Side-chain replacements in a minibinder against very short patch repair endonuclease

The target was the very short patch repair endonuclease from Hyphomicrobiales.

Target sequence: MRRVRRRDTAPELAVRRALRRLGVHYRLQGKELPGNPDIVNRRRKLALFVHGCFWHRHPGCRLSSTPKTRTEFWEAKFARNVERDRRAEIELTEGGWSVVVIWECQTKDFDRLLKDLSESLTTTIVSNAPNRG

Starting minibinder: RSEEERFEEFMERILEAAAKYAKNEEVLDRFMRMADRLLMYELRGLSPEEQEERVERFIRMIEEEQ

The two are predicted to dock like this:
Amino acid sequence: MRRVRRRDTAPELAVRRALRRLGVHYRLQGKELPGNPDIVNRRRKLALFVHGCFWHRHPGCRLSSTPKTRTEFWEAKFARNVERDRRAEIELTEGGWSVVVIWECQTKDFDRLLKDLSESLTTTIVSNAPNRG
Amino acid sequence: RSEEERFEEFMERILEAAAKYAKNEEVLDRFMRMADRLLMYELRGLSPEEQEERVERFIRMIEEEQ
Repeated sequence: MRRVRRRDTAPELAVRRALRRLGVHYRLQGKELPGNPDIVNRRRKLALFVHGCFWHRHPGCRLSSTPKTRTEFWEAKFARNVERDRRAEIELTEGGWSVVVIWECQTKDFDRLLKDLSESLTTTIVSNAPNRG
Repeated sequence: RSEEERFEEFMERILEAAAKYAKNEEVLDRFMRMADRLLMYELRGLSPEEQEERVERFIRMIEEEQ
């Protein structure tokens, strides 16, 4: 393949490839859903977010460093962003959706991404399974 | 310099420009979404020199308010 380089490195594209490898069908852009999930499966009620670690404040992650200047300004802005993310997740969960978050740093190694995603989806599928009596 | 150190420097420069020039929260959000896509997608696979040029172009856009 002559023209795959830029798309192969994009976090969201990596997650799409991983989902296809796992046989999980999906649609892009849940614009009508809280938080506008990047990837949606309505049959499974799966809402998946691909978060940049810096902007969405991945806890304990090196990519989520604190800015060296204007610290109070950025801390306040990040707090608003984190709260907005939390609200969206709560609304989705209350609506019966399973929420999966994949962080940018989880997409750098495809085999690791496959493992992480498979584990998240297995947990999610079990949680949403119909009552079997 | 490692790629991680280079990307941290890019981020700090972008944050300073965005904080200084964004007129309101809506504009700031737009700059930061664009910066996120720049760092996550556009810079990947470019040479360090191309990355620097692209970041400089982005910062000039912020400063000039399109």

All structures and binding changes here reflect computed predictions for each variant, not measurements.

The first mutant, E4Y/M32K, was computed against the starting design, which served as the reference, and came out strongly negative for binding. Binder E4, on helix 1, had only grazed target R62, whereas M32, on helix 2, had lain against target W55 and W74. The mutant could not be placed reliably, so its contacts were unknown. Burying a charged lysine against two tryptophans was a plausible cost, though neither replacement was tested alone.

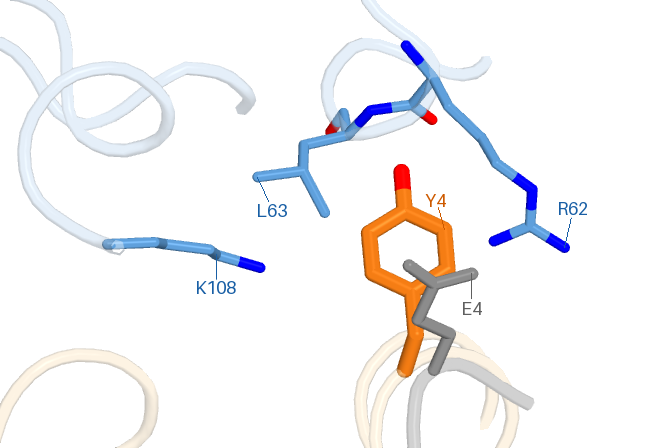
E4Y overlaid on the reference pose near target R62, L63 and K108, with the old side chain gray, the new one orange and target residues blue. The close-ups each come from a single predicted structure, whose polar contacts are dashed; the text follows the consensus of the predictions, so the two can differ.

One would expect A19E/M40E to bind far more weakly than the reference. Binder A19, on helix 1, had nestled against target R70, F73 and W74, and M40, on helix 2, had touched target E104. No dependable pose emerged. One glutamate may have crowded an aromatic patch, and the other may have been repelled by E104.

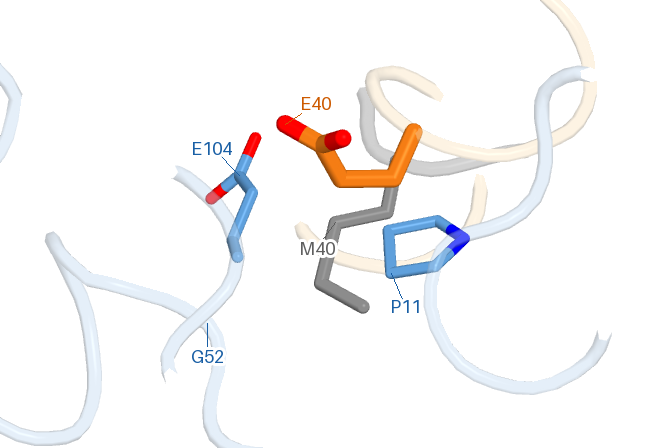
M40E overlaid on the reference pose, with target P11, G52 and E104.

For A19M alone, the predicted result was a large loss of binding relative to the reference. Methionine is nonpolar like alanine, yet the complex became uncertain. This suggested that the space beside target R70, F73 and W74 had room only for a small side chain.

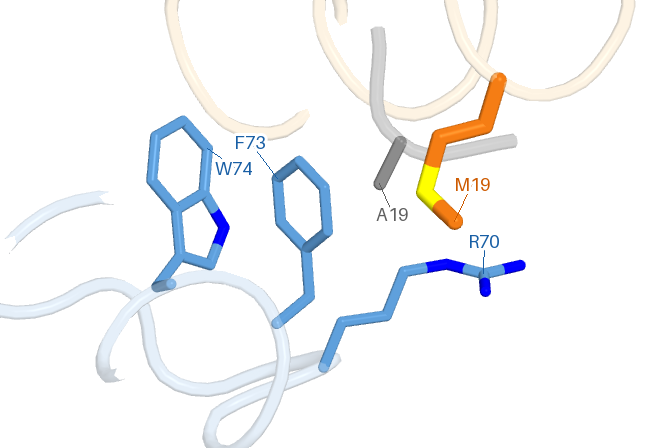
A19M beside target R70, F73 and W74.

Computed against the reference, L15F/E16I was strongly negative for binding. On helix 1, binder L15 had fitted against target F54, P67 and W74, while E16 had formed a salt bridge with target R70. Phenylalanine may have been too bulky, and isoleucine could not keep the charge pair. Without a trustworthy pose or single replacements, these costs could not be separated.

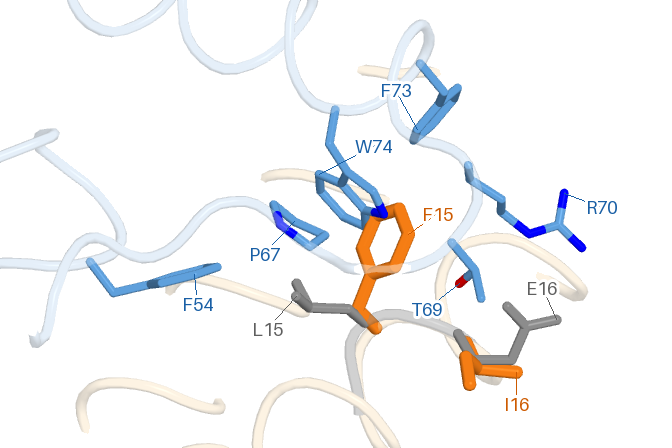
L15F/E16I overlaid on the reference pose, with target F54, P67, R70 and W74.

The L15R/K20R mutant would be expected to bind much less tightly than the reference, and it had no reliable placement. K20R kept the charge of a helix 1 residue that had only brushed target R70. L15R seemed the likelier problem, since it put a charge where leucine had met nonpolar target rings.

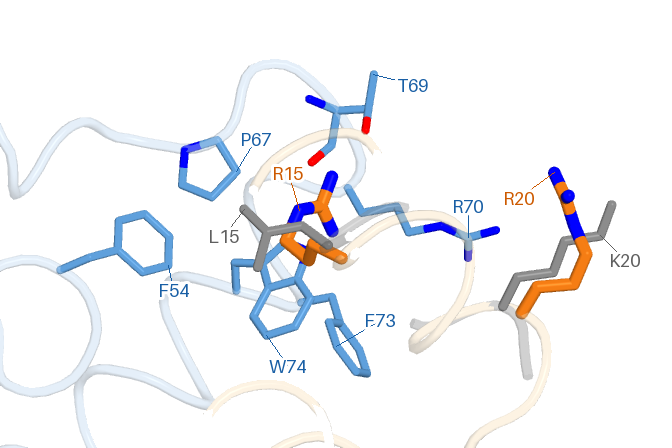
L15R/K20R overlaid on the reference pose, with target F54, P67, R70 and W74.

Modelled binding for E8F/A19E showed a large loss relative to the reference. Binder E8, on helix 1, had made no lasting contact, and the mutant's own contacts were unresolved. The result again fitted the idea that binder position 19 had little room beside target F73 and W74, although E8F could have contributed.

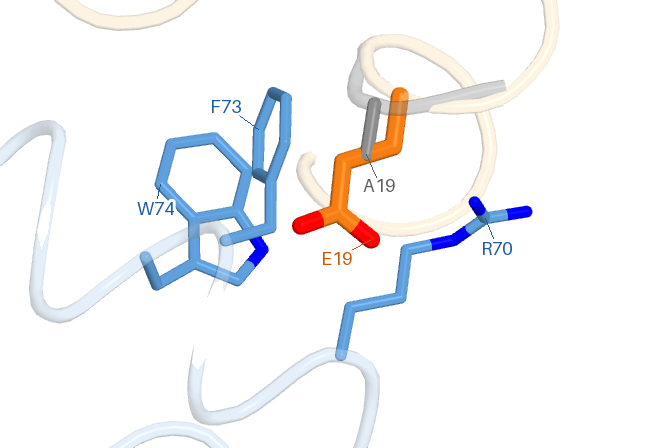
A19E overlaid on the reference pose, with target R70, F73 and W74.

The computed comparison of K20W/D29W with the reference was strongly negative for binding. Binder K20 had been peripheral, but D29, on helix 2, had formed salt bridges with target K77 and R84. Tryptophan there removed the negative charge and added bulk, either of which might explain why no convincing complex appeared. A cost from K20W remained possible.

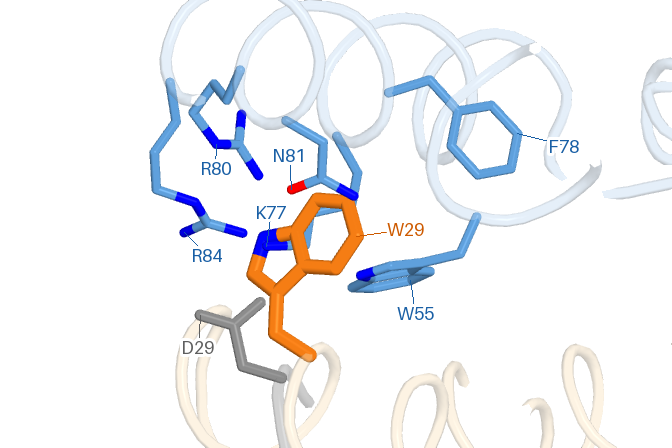
D29W overlaid on the reference pose, with target K77, R80, N81 and R84.

One would expect D29M by itself to bind far more weakly than the reference. Even a flexible neutral side chain left the pose uncertain, which suggested that aspartate's pairing with target K77 and R84 mattered.

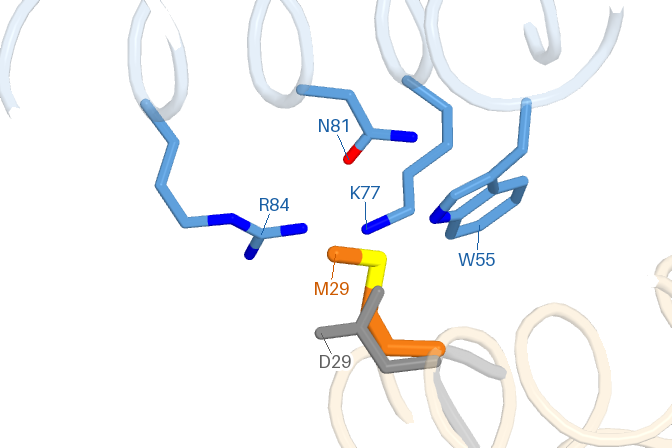
D29M overlaid on the reference pose, with target W55, K77, N81 and R84.

For E8D/L15Q, the prediction was a large loss of binding against the reference, with no dependable pose. E8D merely shortened an acid that lacked a steady partner, while L15Q offered a polar amide to target F54, P67 and W74. The mutants at binder position 15 together pointed to a need for leucine's shape and nonpolar character, although each carried a second replacement.

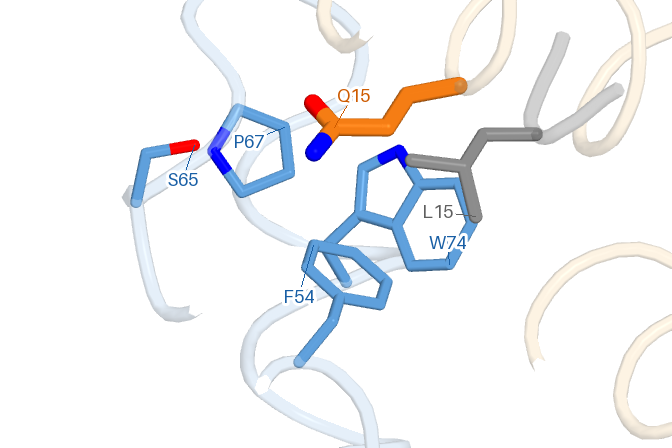
L15Q beside target F54, S65, P67 and W74.

Computed against the reference, Y41N/R44E was about flat for binding. On helix 2, binder Y41 had rested on target A10 and P11, and the smaller asparagine kept only P11. R44E turned a close approach of like charges into a salt bridge with target K108. Elsewhere, binder F7 gained contact with target L63, and binder D36 with target G52 and F54. Gains and losses may have cancelled, and neither replacement was kept.

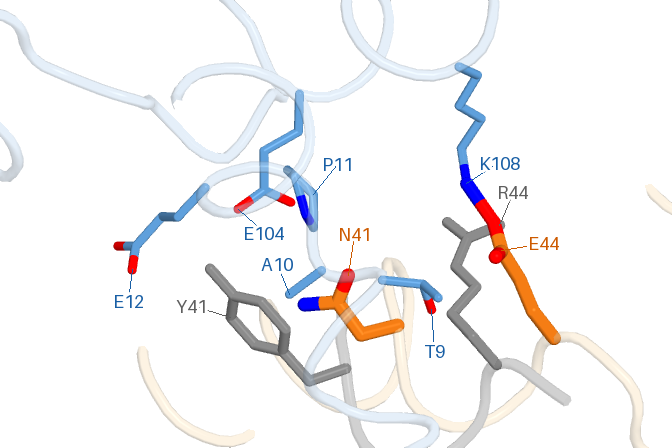
Y41N/R44E with target A10, P11, E104 and K108.

The E16I/E25K mutant would be expected to bind much more weakly than the reference. Binder E16 had paired with target R70, and E25, on helix 2, with target K77 and R80. No reliable pose was found. Removing one acid and reversing the other's charge probably spoiled the match to this basic surface.

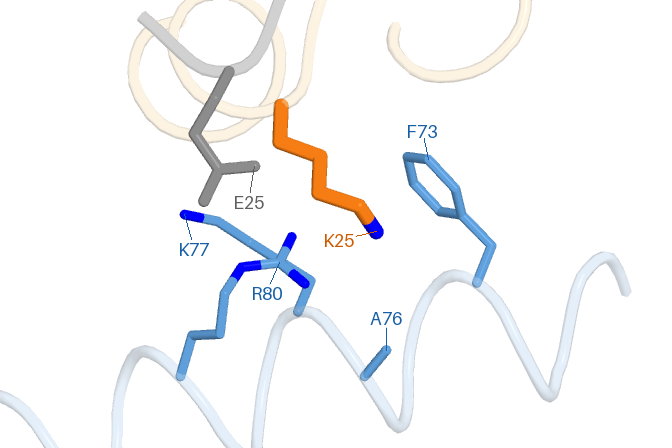
E25K overlaid on the reference pose, with target F73, A76, K77 and R80.

For M11R, predicted binding showed a gain over the reference. Binder M11, on helix 1, had touched target F54, and arginine lay against both F54 and W55. The pose shifted, bringing binder L15 onto target W55 and binder M32 onto target K77 and F78. Arginine's long chain and flat, charged tip suit aromatic rings, so the gain may have come from both this contact and the closer seating. The M11R mutant became the reference.

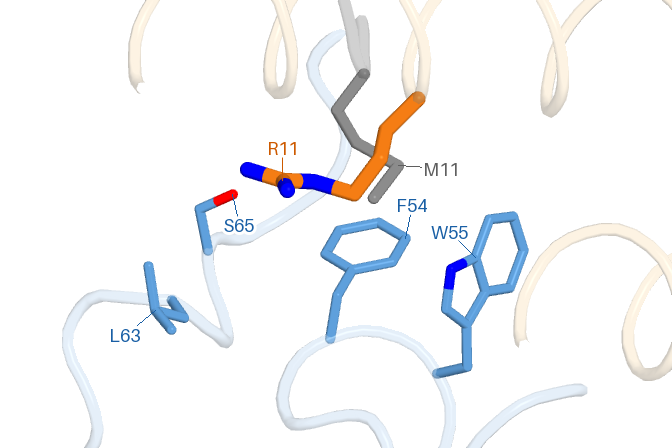
M11R beside target F54, W55, L63 and S65.

R37W, computed against this new reference, was negative for binding and was dropped. Neither arginine nor tryptophan at this helix 2 position touched the target consistently, so the contacts did not explain the loss.

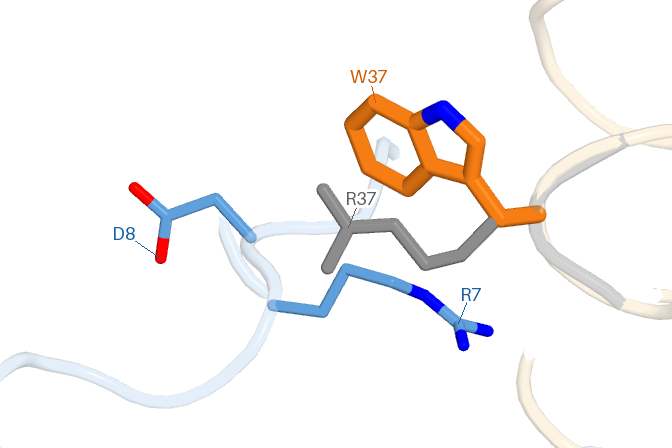
R37W near target R7 and D8, with the earlier binder overlaid on the new pose.

One would expect E25D/M61E to bind more weakly than the reference. The shorter acid at binder position 25 kept the salt bridges to target K77 and R80, and position 61, on helix 3, had no steady target contact before or after. The contacts thus offered no explanation, though M61E might have disturbed the binder's own fold. The reference stayed unchanged.

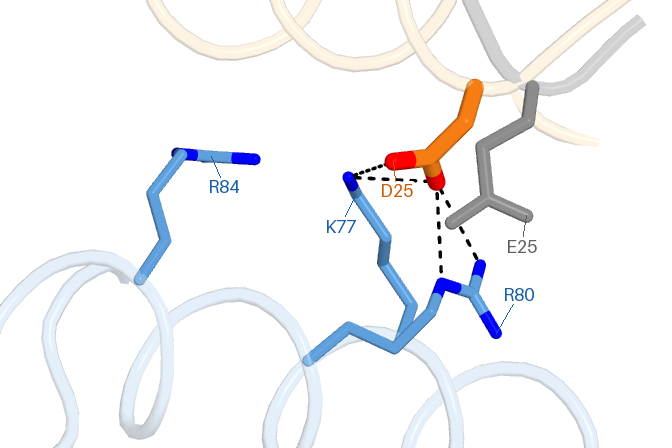
E25D beside target K77, R80 and R84.

For E25D/D36E, the modelled result was a gain in binding over the reference. Binder D25 again preserved the bridges to target K77 and R80. On helix 2, binder D36 had touched target W55 and hydrogen-bonded to H56; the longer glutamate kept both and added a hydrogen bond to the backbone of target G52. Binder R11 also gained a hydrogen bond to target S65, while binder R33 came near the like-charged target R84. The extra reach of E36 was a plausible cause, though D36E was never tested alone. Both replacements joined M11R in the reference.

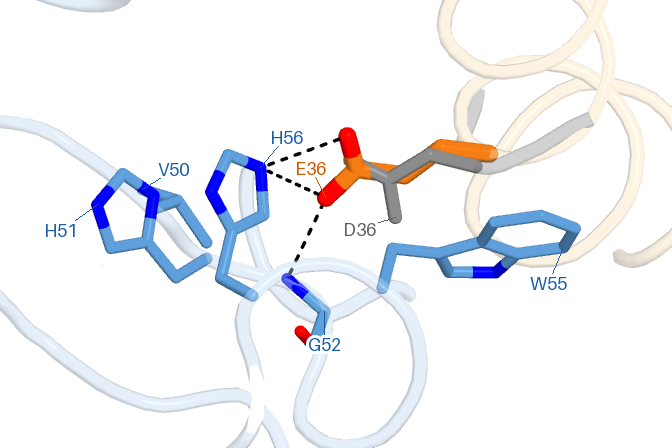
D36E beside target G52, W55 and H56.

Computed against that reference, M40E was about flat for binding and was not kept. Binder M40 had lain on target P11 and G52, whereas glutamate touched target T9 and approached the like-charged E104. Binder E16 gained packing against target R70, and binder Y41 traded target E12 for D8. Binder E36 lost its hydrogen bond to target H56, but binder R33 no longer sat close to target R84, so the changes may have balanced. This tolerance hinted that A19E had driven the earlier A19E/M40E loss, although the reference had since changed.

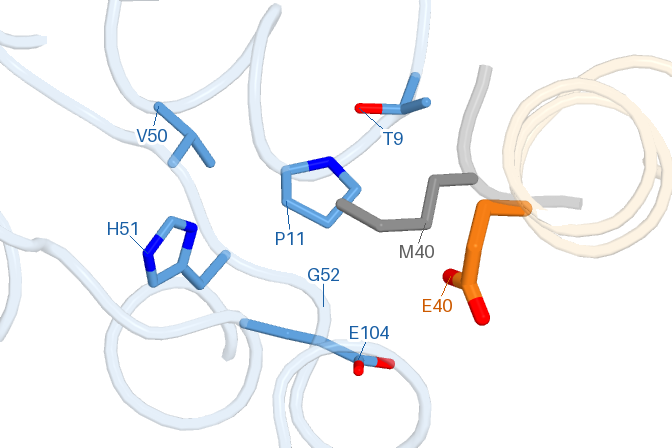
M40E beside target T9, P11, G52 and E104.

The best design overall was M11R/E25D/D36E, which had a confidently modelled interface and was predicted to bind far better than the start.

Final sequence: RSEEERFEEFRERILEAAAKYAKNDEVLDRFMRMAERLLMYELRGLSPEEQEERVERFIRMIEEEQ

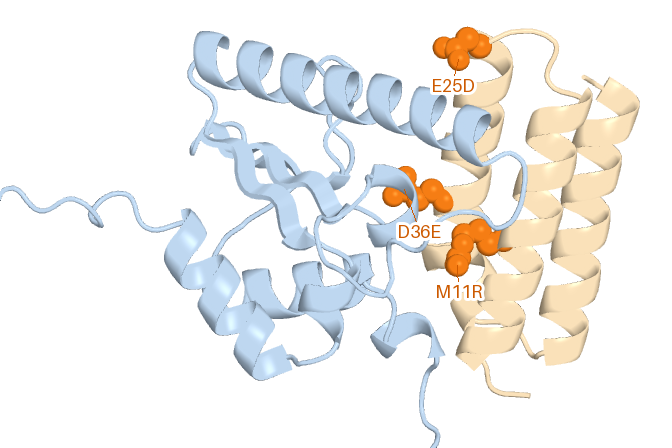
The whole final complex, with the target pale blue, the binder pale orange and side chains that differ from the start as orange spheres.

The predictions favored a binder whose first two helices covered the target's aromatic patch of F54, W55, F73, W74 and F78 with well-fitted nonpolar side chains: leucine at binder positions 15 and 28, methionine at 32 and a small alanine at 19. Beside these, they favored arginine at 11, against target F54, W55 and S65, and probably glutamate at 36, reaching target G52 and H56. Acids matched the basic rim, with binder E16 facing target R70, either acid at 25 facing K77 and R80, and D29 facing K77 and R84. Binder positions 40, 41 and 44 appeared more forgiving. The clearest things to avoid were a larger residue at 19 and loss of the acid at 29, with a smaller predicted penalty for tryptophan at 37. Paired replacements also argued against polarity or extra bulk at 15, lysine at 32, and giving up the acids at 16 and 25.